# Design review: a nanobody against Batoidea profilin-4

The target is profilin-4 isoform X2 from Batoidea.

Target sequence: MCGNGKNKDKLKMGEYHDLLTQSLLATNHVQDCAIIQLKNLSVMTASIGFKLNTEEIRAFWNAFKQPDIIREYGLFFRNVNYICVRADKDSIYSKYNERGLIFVKTGMYIICATYTKGMYPSVCVEAVEKLGDYFKTKGK

Starting nanobody, numbered sequentially along the chain: QVQLVESGGGLVQAEGSLRLSCLVSGDSFTIQFMGWYRQAPGKQREFVARILGNGNTKYADSVRGRFTISKDNSKKTLYLQMGSLQPEDTAVYYCRLYGSGDYWGQGTQVTVSS

Predicted complex (target, then binder):
């Protein structure tokens, strides 16, 4: 429904933000989130105030290249060392107390999401995985 | 890009001490952890110690209580203080920085005699 139809199979930047909002933020179980473009390791879109720098994005990409390291050491992000719950080529789930850091990788994107106290981890994880599956069905 | 240069290795008698240093140079990187690994002749490289971005440390059982890992962010330097050294600690010691990339130093030889 949203989109101007210029290249009938391509999503516009506004449509990526709508996907982020409707698929993740609207659940009320995602604190912050972003869609990262693998082509140039840049943020396609993100929740308001969630600003990732280039080095943070590269660390997320490296985590998918060596999931055994993440399983052993966890993942350090913004002064928190998240403990790995799951790490494989497509998904990384990590947590520290009631906070979580979730990644799903597709052919073209990494979807990143956090949750915090009062949010259900399973709802956050399911939402991120469903958005990842959506991209995969579109060849993305 | 990012380079790691170890120093402080050498020959020391058993029960002696050495302090290894690893100078990090370069720009535009993050650190998930830094660590020390070692490789004795004819053996596989093994974990010695690591320090996470938040300062949390872990040691191999064989060195716990004798070795201390630390870092000085202002000097961009990782340290390994090695005490109560034994001949079985003889190895090439490697510094590692993992984060936005995975970087290894060229190693520094530690030899513990008698």
């Amino acid at each position: 429904m949203c989109g101007n139809g210029k290249n009938k199979d391509k999503l516009k930047m506004g449509e990526y933000h709508d996907l982020l909002t409707q698929s993740l933020l609207a659940t009320n179980h995602v604190q912050d989130c972003a869609i990262i473009q693998l082509k140039n390791l840049s943020v396609m879109t993100a929740s308001i105030g969630f600003k990732l720098n280039t080095e943070e994005i590269r660390a997320f990409w490296n985590a998918f290249k060596q999931p055994d390291i993440i399983r052993e050491y966890g993942l350090f992000f913004r002064n928190v060392n998240y403990i790995c719950v799951r790490a494989d080529k497509d998904s990384i789930y990590s947590k520290y107390n009631e906070r979580g850091l979730i990644f799903v990788k597709t052919g073209m994107y990494i979807i990143c999401a956090t949750y915090t106290k009062g949010m259900y981890p399973s709802v956050c994880v399911e939402a991120v995985e469903k958005l990842g599956d959506y991209f995969k069905t579109k060849g993305k | 890009q990012v380079q790691l240069v170890e120093s402080g290795g050498g020959l020391v008698q058993a029960e002696g001490s050495l302090r290894l240093s690893c100078l990090v140079s370069g720009d535009s990187f993050t650190i998930q952890f830094m660590g020390w690994y070692r490789q004795a002749p004819g053996k596989q490289r093994e974990f010695v110690a690591r320090i996470l971005g938040n300062g949390n440390t872990k040691y191999a059982d064989s060195v716990r209580g004798r070795f201390t890992i630390s870092k000085d962010n202002s000097k961009k330097t990782l340290y390994l203080q090695m005490g109560s050294l034994q001949p079985e600690d003889t190895a090439v010691y490697y510094c590692r920085l993992y984060g936005s990339g995975d970087y290894w130093g060229q190693g520094t030889q530690v030899t513990v005699s008698s």

All structures and effects on binding described here come from computation, with no experimental measurement behind them.

## 1. I31M and Y98Q

With I31M in CDR1 and Y98Q in CDR3, predicted binding is greatly reduced from the starting design, which remains the template. In the template, I31 only grazes target F76, while Y98 lies against target I69 and hydrogen-bonds to the backbone of N62. The variant cannot be placed reliably on the target, and either substitution could be responsible.

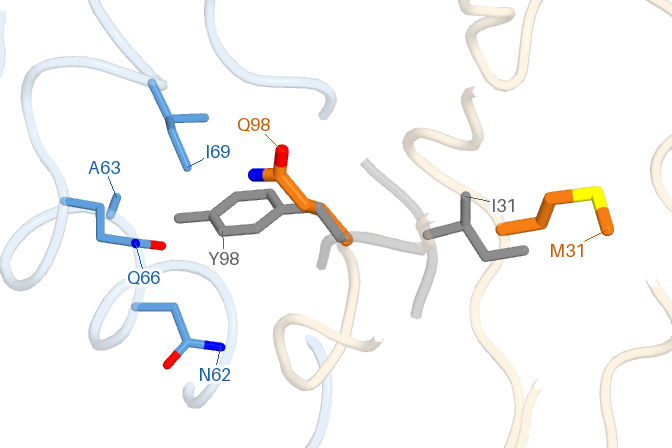
Y98Q and I31M, overlaid on the template's pose near target N62, A63, Q66 and I69, with old side chains gray, new ones orange and target residues blue. Only one of the repeated predictions is pictured each time, with dashes for its possible hydrogen bonds; a bond that most other predictions lack is treated as absent in the text.

## 2. G99I

G99I in CDR3 is expected to give a much weaker binder, and is dropped. The template's G99 hydrogen-bonds through its backbone to target N62, whereas the variant has no dependable pose. A branched side chain may crowd this close approach or prevent a loop shape that glycine allows.

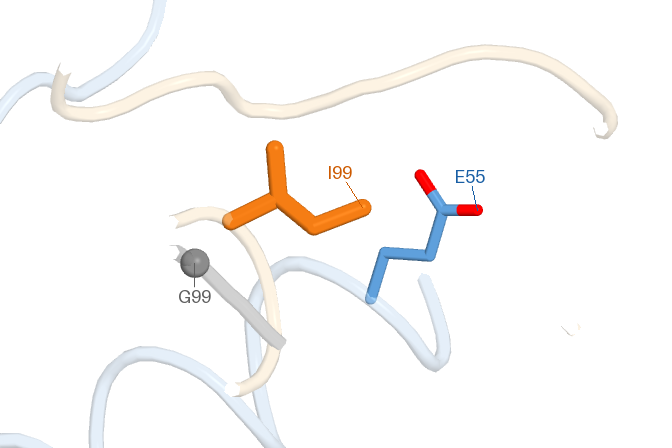
G99I, shown with target E55.

## 3. F29S and Y98F

The variant carrying F29S in CDR1 and Y98F in CDR3 is superior by the score and becomes the template. Binder position 29 merely brushes target E55 either way. F98, lacking tyrosine's hydroxyl, loses the hydrogen bond to the N62 backbone but rests against target N62 and Q66 as well as I69.

Nearby CDR3 hydrogen bonds shift: S100 trades its backbone bond to target N62 for a bond to E55, the G101 backbone engages N62, and D102 engages Q66. A better-seated loop may explain the gain, though neither substitution is isolated.

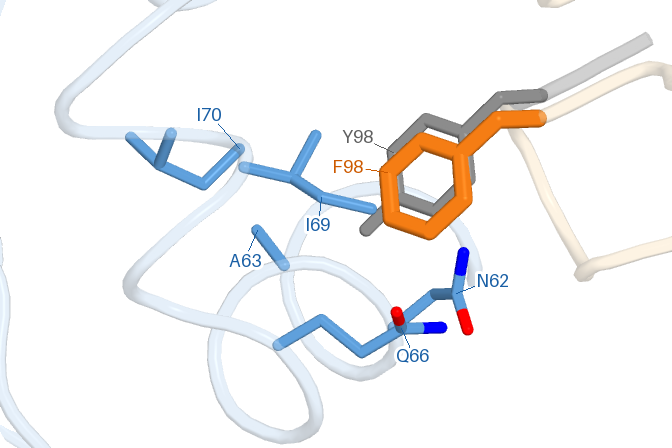
Y98F beside target N62, A63, Q66, I69 and I70.

## 4. S29L and T30N

Combining S29L and T30N in CDR1 reduces predicted binding, so the template stands. L29 is as marginal to target E55 as serine was. T30 lies against target E55 and A59, while N30 meets E55 and E56, and binder L52 loses its contact with target Y73. The polar amide may suit A59's methyl group less well than threonine does, but leucine could also contribute.

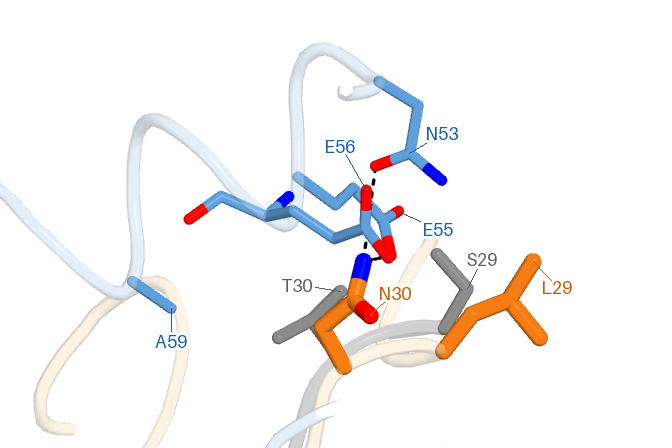
T30N and S29L near target N53, E55, E56 and A59.

## 5. S29H and I31G

S29H with I31G, both in CDR1, is inferior by the score and is not kept. Before and after, these positions only skim target E55 and F76, respectively. The losses lie elsewhere: binder T30 and S100 give up their contact and hydrogen bond with E55, and the G101 backbone releases target N62. Glycine may loosen CDR1, although its effect cannot be separated from histidine's.

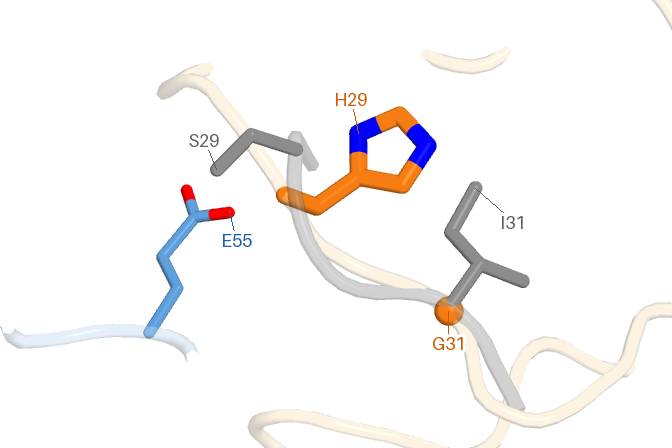
S29H and I31G, shown with target E55.

## 6. S100L and D102T

Predicted binding is sharply reduced by S100L and D102T in CDR3, and both are discarded. In the template, S100 nestles against target E55 and hydrogen-bonds to it, and D102 bonds to target Q66. The variant yields no trustworthy complex. Leucine has no hydroxyl to offer a carboxylate, and threonine lacks aspartate's charge, so either could weaken the loop's polar attachment.

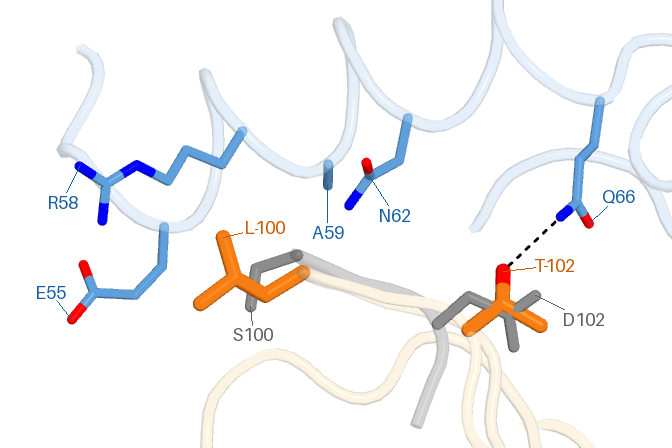
S100L and D102T near target E55, R58, A59, N62 and Q66.

## 7. S29Y

S29Y in CDR1 is expected to make a stronger binder and is carried forward. Like serine, tyrosine hardly reaches target E55. Binder S28 now rests against that glutamate, while S100 loses its hydrogen bond to it. These contacts do not clearly explain the gain, which may come indirectly through loop shape.

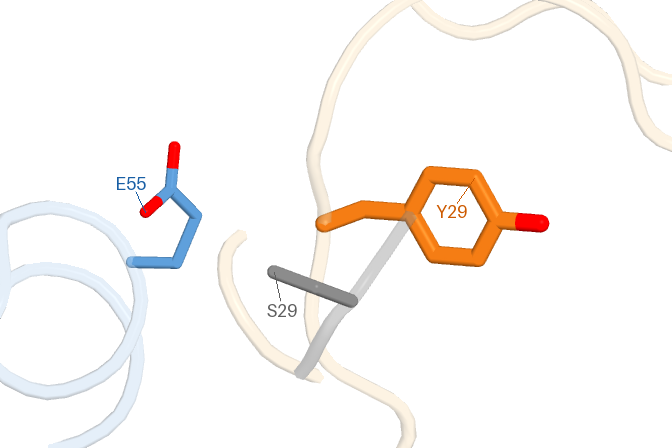
S29Y, shown with target E55.

## 8. R96L and F98Y

With R96L and F98Y in CDR3, the variant is far inferior by the score, leaving the template in place. R96 hydrogen-bonds to target Q66 and F98 covers target N62, Q66 and I69, but no reliable pose survives the substitutions. Since the starting design accommodates Y98, losing arginine's long hydrogen-bond donor is a plausible cause, though it is not tested alone.

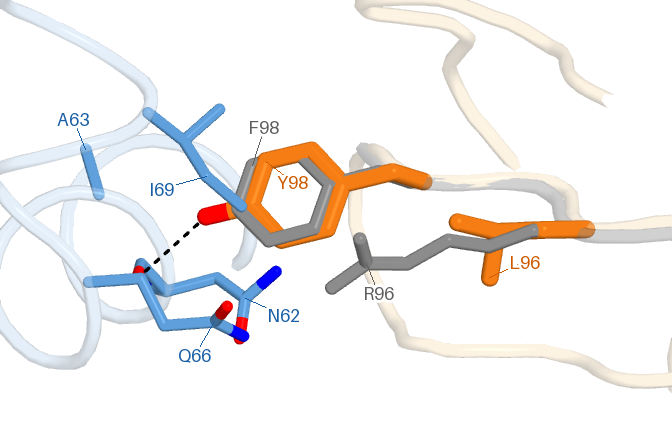
F98Y and R96L beside target N62, A63, Q66 and I69.

## 9. F33L

F33L in CDR1 is expected to be a weaker binder, so phenylalanine stays. Its ring spans target I69 and Y73, whereas leucine reaches only I69. In CDR3, a backbone hydrogen bond to target N62 also passes from G101 to S100. The smaller side chain probably covers this hydrophobic patch less fully.

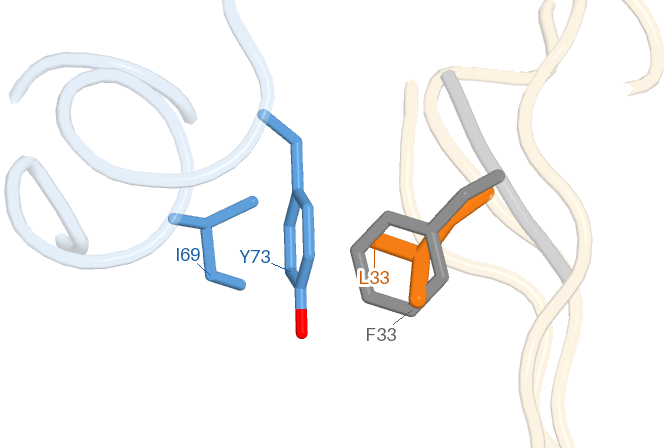
F33L against target I69 and Y73.

## 10. T30F and G53A

T30F in CDR1 and G53A in CDR2 together improve predicted binding, giving a new template. Here T30 contacts only target E55, while F30 extends across E55, E56, A59 and F76. The methyl group of A53 turns a glancing approach to target F76 into real packing. Both add nonpolar surface around that ring, and either or both may account for the gain.

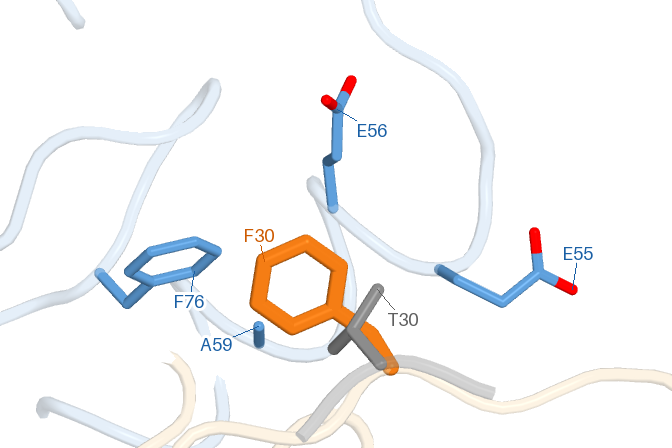
T30F beside target E55, E56, A59 and F76.

## 11. F30V and F98N

The pairing of F30V in CDR1 with F98N in CDR3 is superior by the score and replaces the template. V30 gives up target F76 but keeps E55, E56 and A59. Where F98 lay against target N62, Q66 and I69, N98 hydrogen-bonds to N62 and Q66, while binder G101 loses its backbone bond to N62.

Asparagine can both donate and accept hydrogen bonds, which suits these target amides and may outweigh the lost packing. Valine's share of the gain is unknown.

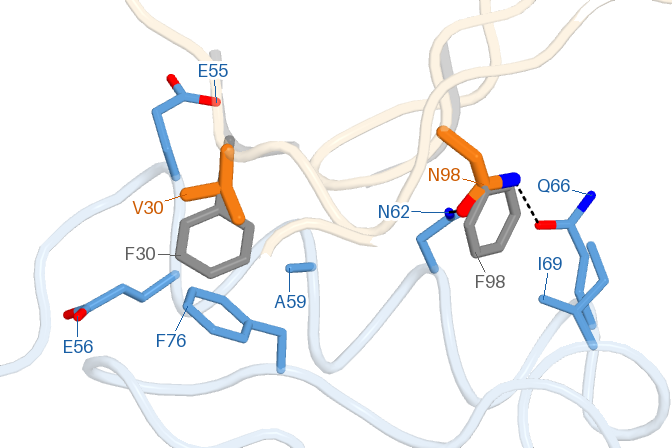
F30V and F98N among target E55, E56, A59, N62, Q66, I69 and F76.

## 12. G101L and D102K

G101L plus D102K in CDR3 is expected to be a far weaker binder and is set aside. The template's G101 scarcely meets target N62, and D102 hydrogen-bonds to Q66. The variant has no credible placement. Leucine may constrain the loop, or the reversed charge at 102 may disrupt the polar arrangement around Q66.

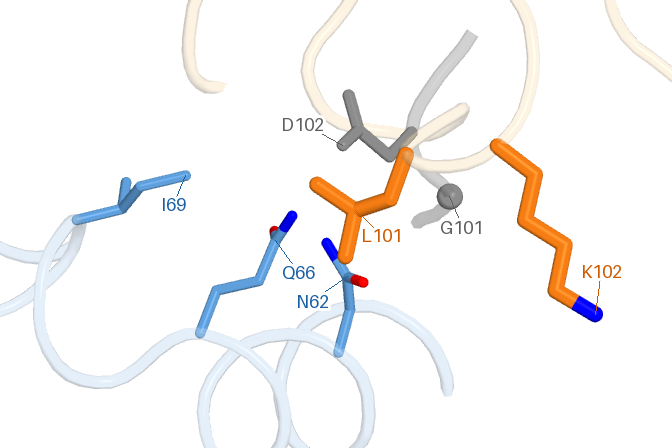
G101L and D102K, overlaid on the template's pose near target N62, Q66 and I69.

## 13. F33Y and S100Q

For F33Y in CDR1 with S100Q in CDR3, predicted binding is greatly reduced, and the template is retained. Y33 keeps target Y73 but loses I69. Q100 lies against target E55 and R58 without serine's hydrogen bond to E55, and binder N54 leaves target F76. The added hydroxyl may suit the hydrophobic patch poorly, or glutamine may be too long for serine's place.

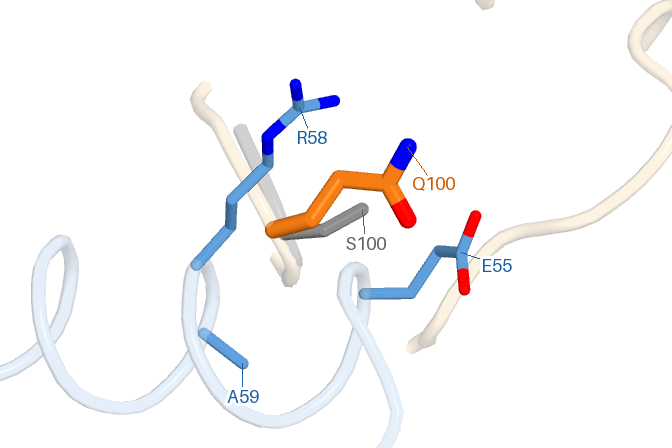
S100Q near target E55, R58 and A59.

## 14. Y29L and R50Y

Y29L in CDR1 and R50Y in CDR2 make a variant that is far inferior by the score, so neither is adopted. Position 29 stays at the fringe of target E55, and Y50 contacts target Y73 as arginine did. However, binder K58 loses its salt bridge to target E72, N54 its packing on F76, and N98 its hydrogen bond to N62. Such scattered losses suggest a shifted fit, which either substitution could cause.

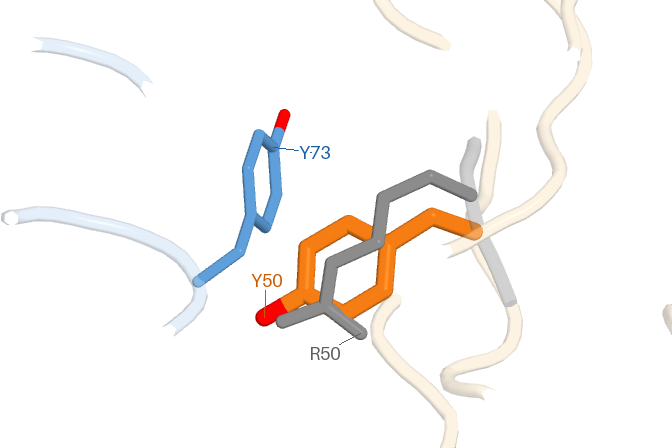
R50Y against target Y73.

## 15. R50Q

R50Q in CDR2 is expected to give a much weaker binder, and arginine is kept. Q50 maintains contact with target Y73 and adds a hydrogen bond to it, while binder S100 loses its bond to target E55. An extra hydrogen bond thus need not help. Arginine's positive charge may matter beside the Y73 ring and nearby acidic E72, which would also fit the result with tyrosine.

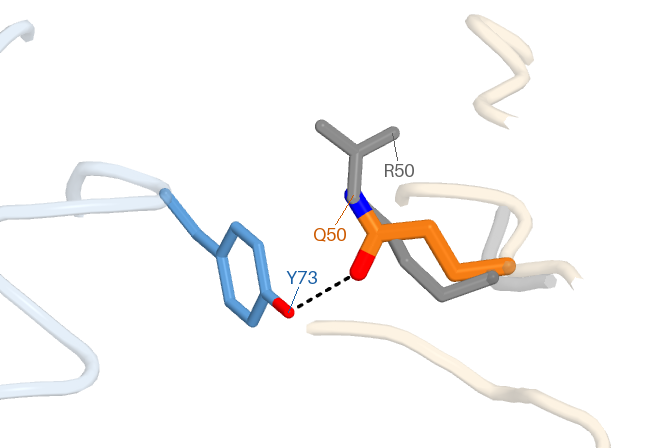
R50Q against target Y73.

## What the target asks of a binder

The best design is variant 11, which differs from the start by F29Y, T30V, G53A and Y98N. It is expected to be a much stronger binder than the starting nanobody, and its interface is modelled with confidence.

Final sequence: QVQLVESGGGLVQAEGSLRLSCLVSGDSYVIQFMGWYRQAPGKQREFVARILANGNTKYADSVRGRFTISKDNSKKTLYLQMGSLQPEDTAVYYCRLNGSGDYWGQGTQVTVSS

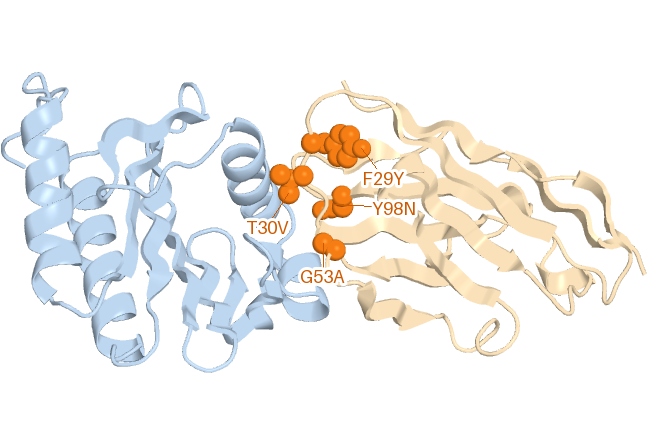
The final complex, with the target pale blue, the binder pale orange and side chains that differ from the start as orange spheres.

The predictions favor close packing on the target's I69, Y73 and F76. Binder F33 spans I69 and Y73, with R50 and L52 also on Y73 and K58 forming a salt bridge to E72. Q32, A53 and N54 surround target F76, with Q32 bonding to its backbone. Single substitutions support keeping phenylalanine at 33 and arginine at 50.

Along the target helix bearing E55, A59 and N62, the favored designs place a nonpolar side chain at binder position 30, beside S28. Y29 appears to help indirectly. In CDR3, the predictions favor small or polar residues: N98 for target N62 and Q66, G99 for a backbone bond to N62, S100 for E55 and D102 for Q66.

The clearest substitutions to avoid are isoleucine at 99, leucine at 33 and glutamine at 50. Larger residues at 100 or 101 and replacement of R96 or D102 also fare badly in the predictions, although that evidence comes only from paired substitutions.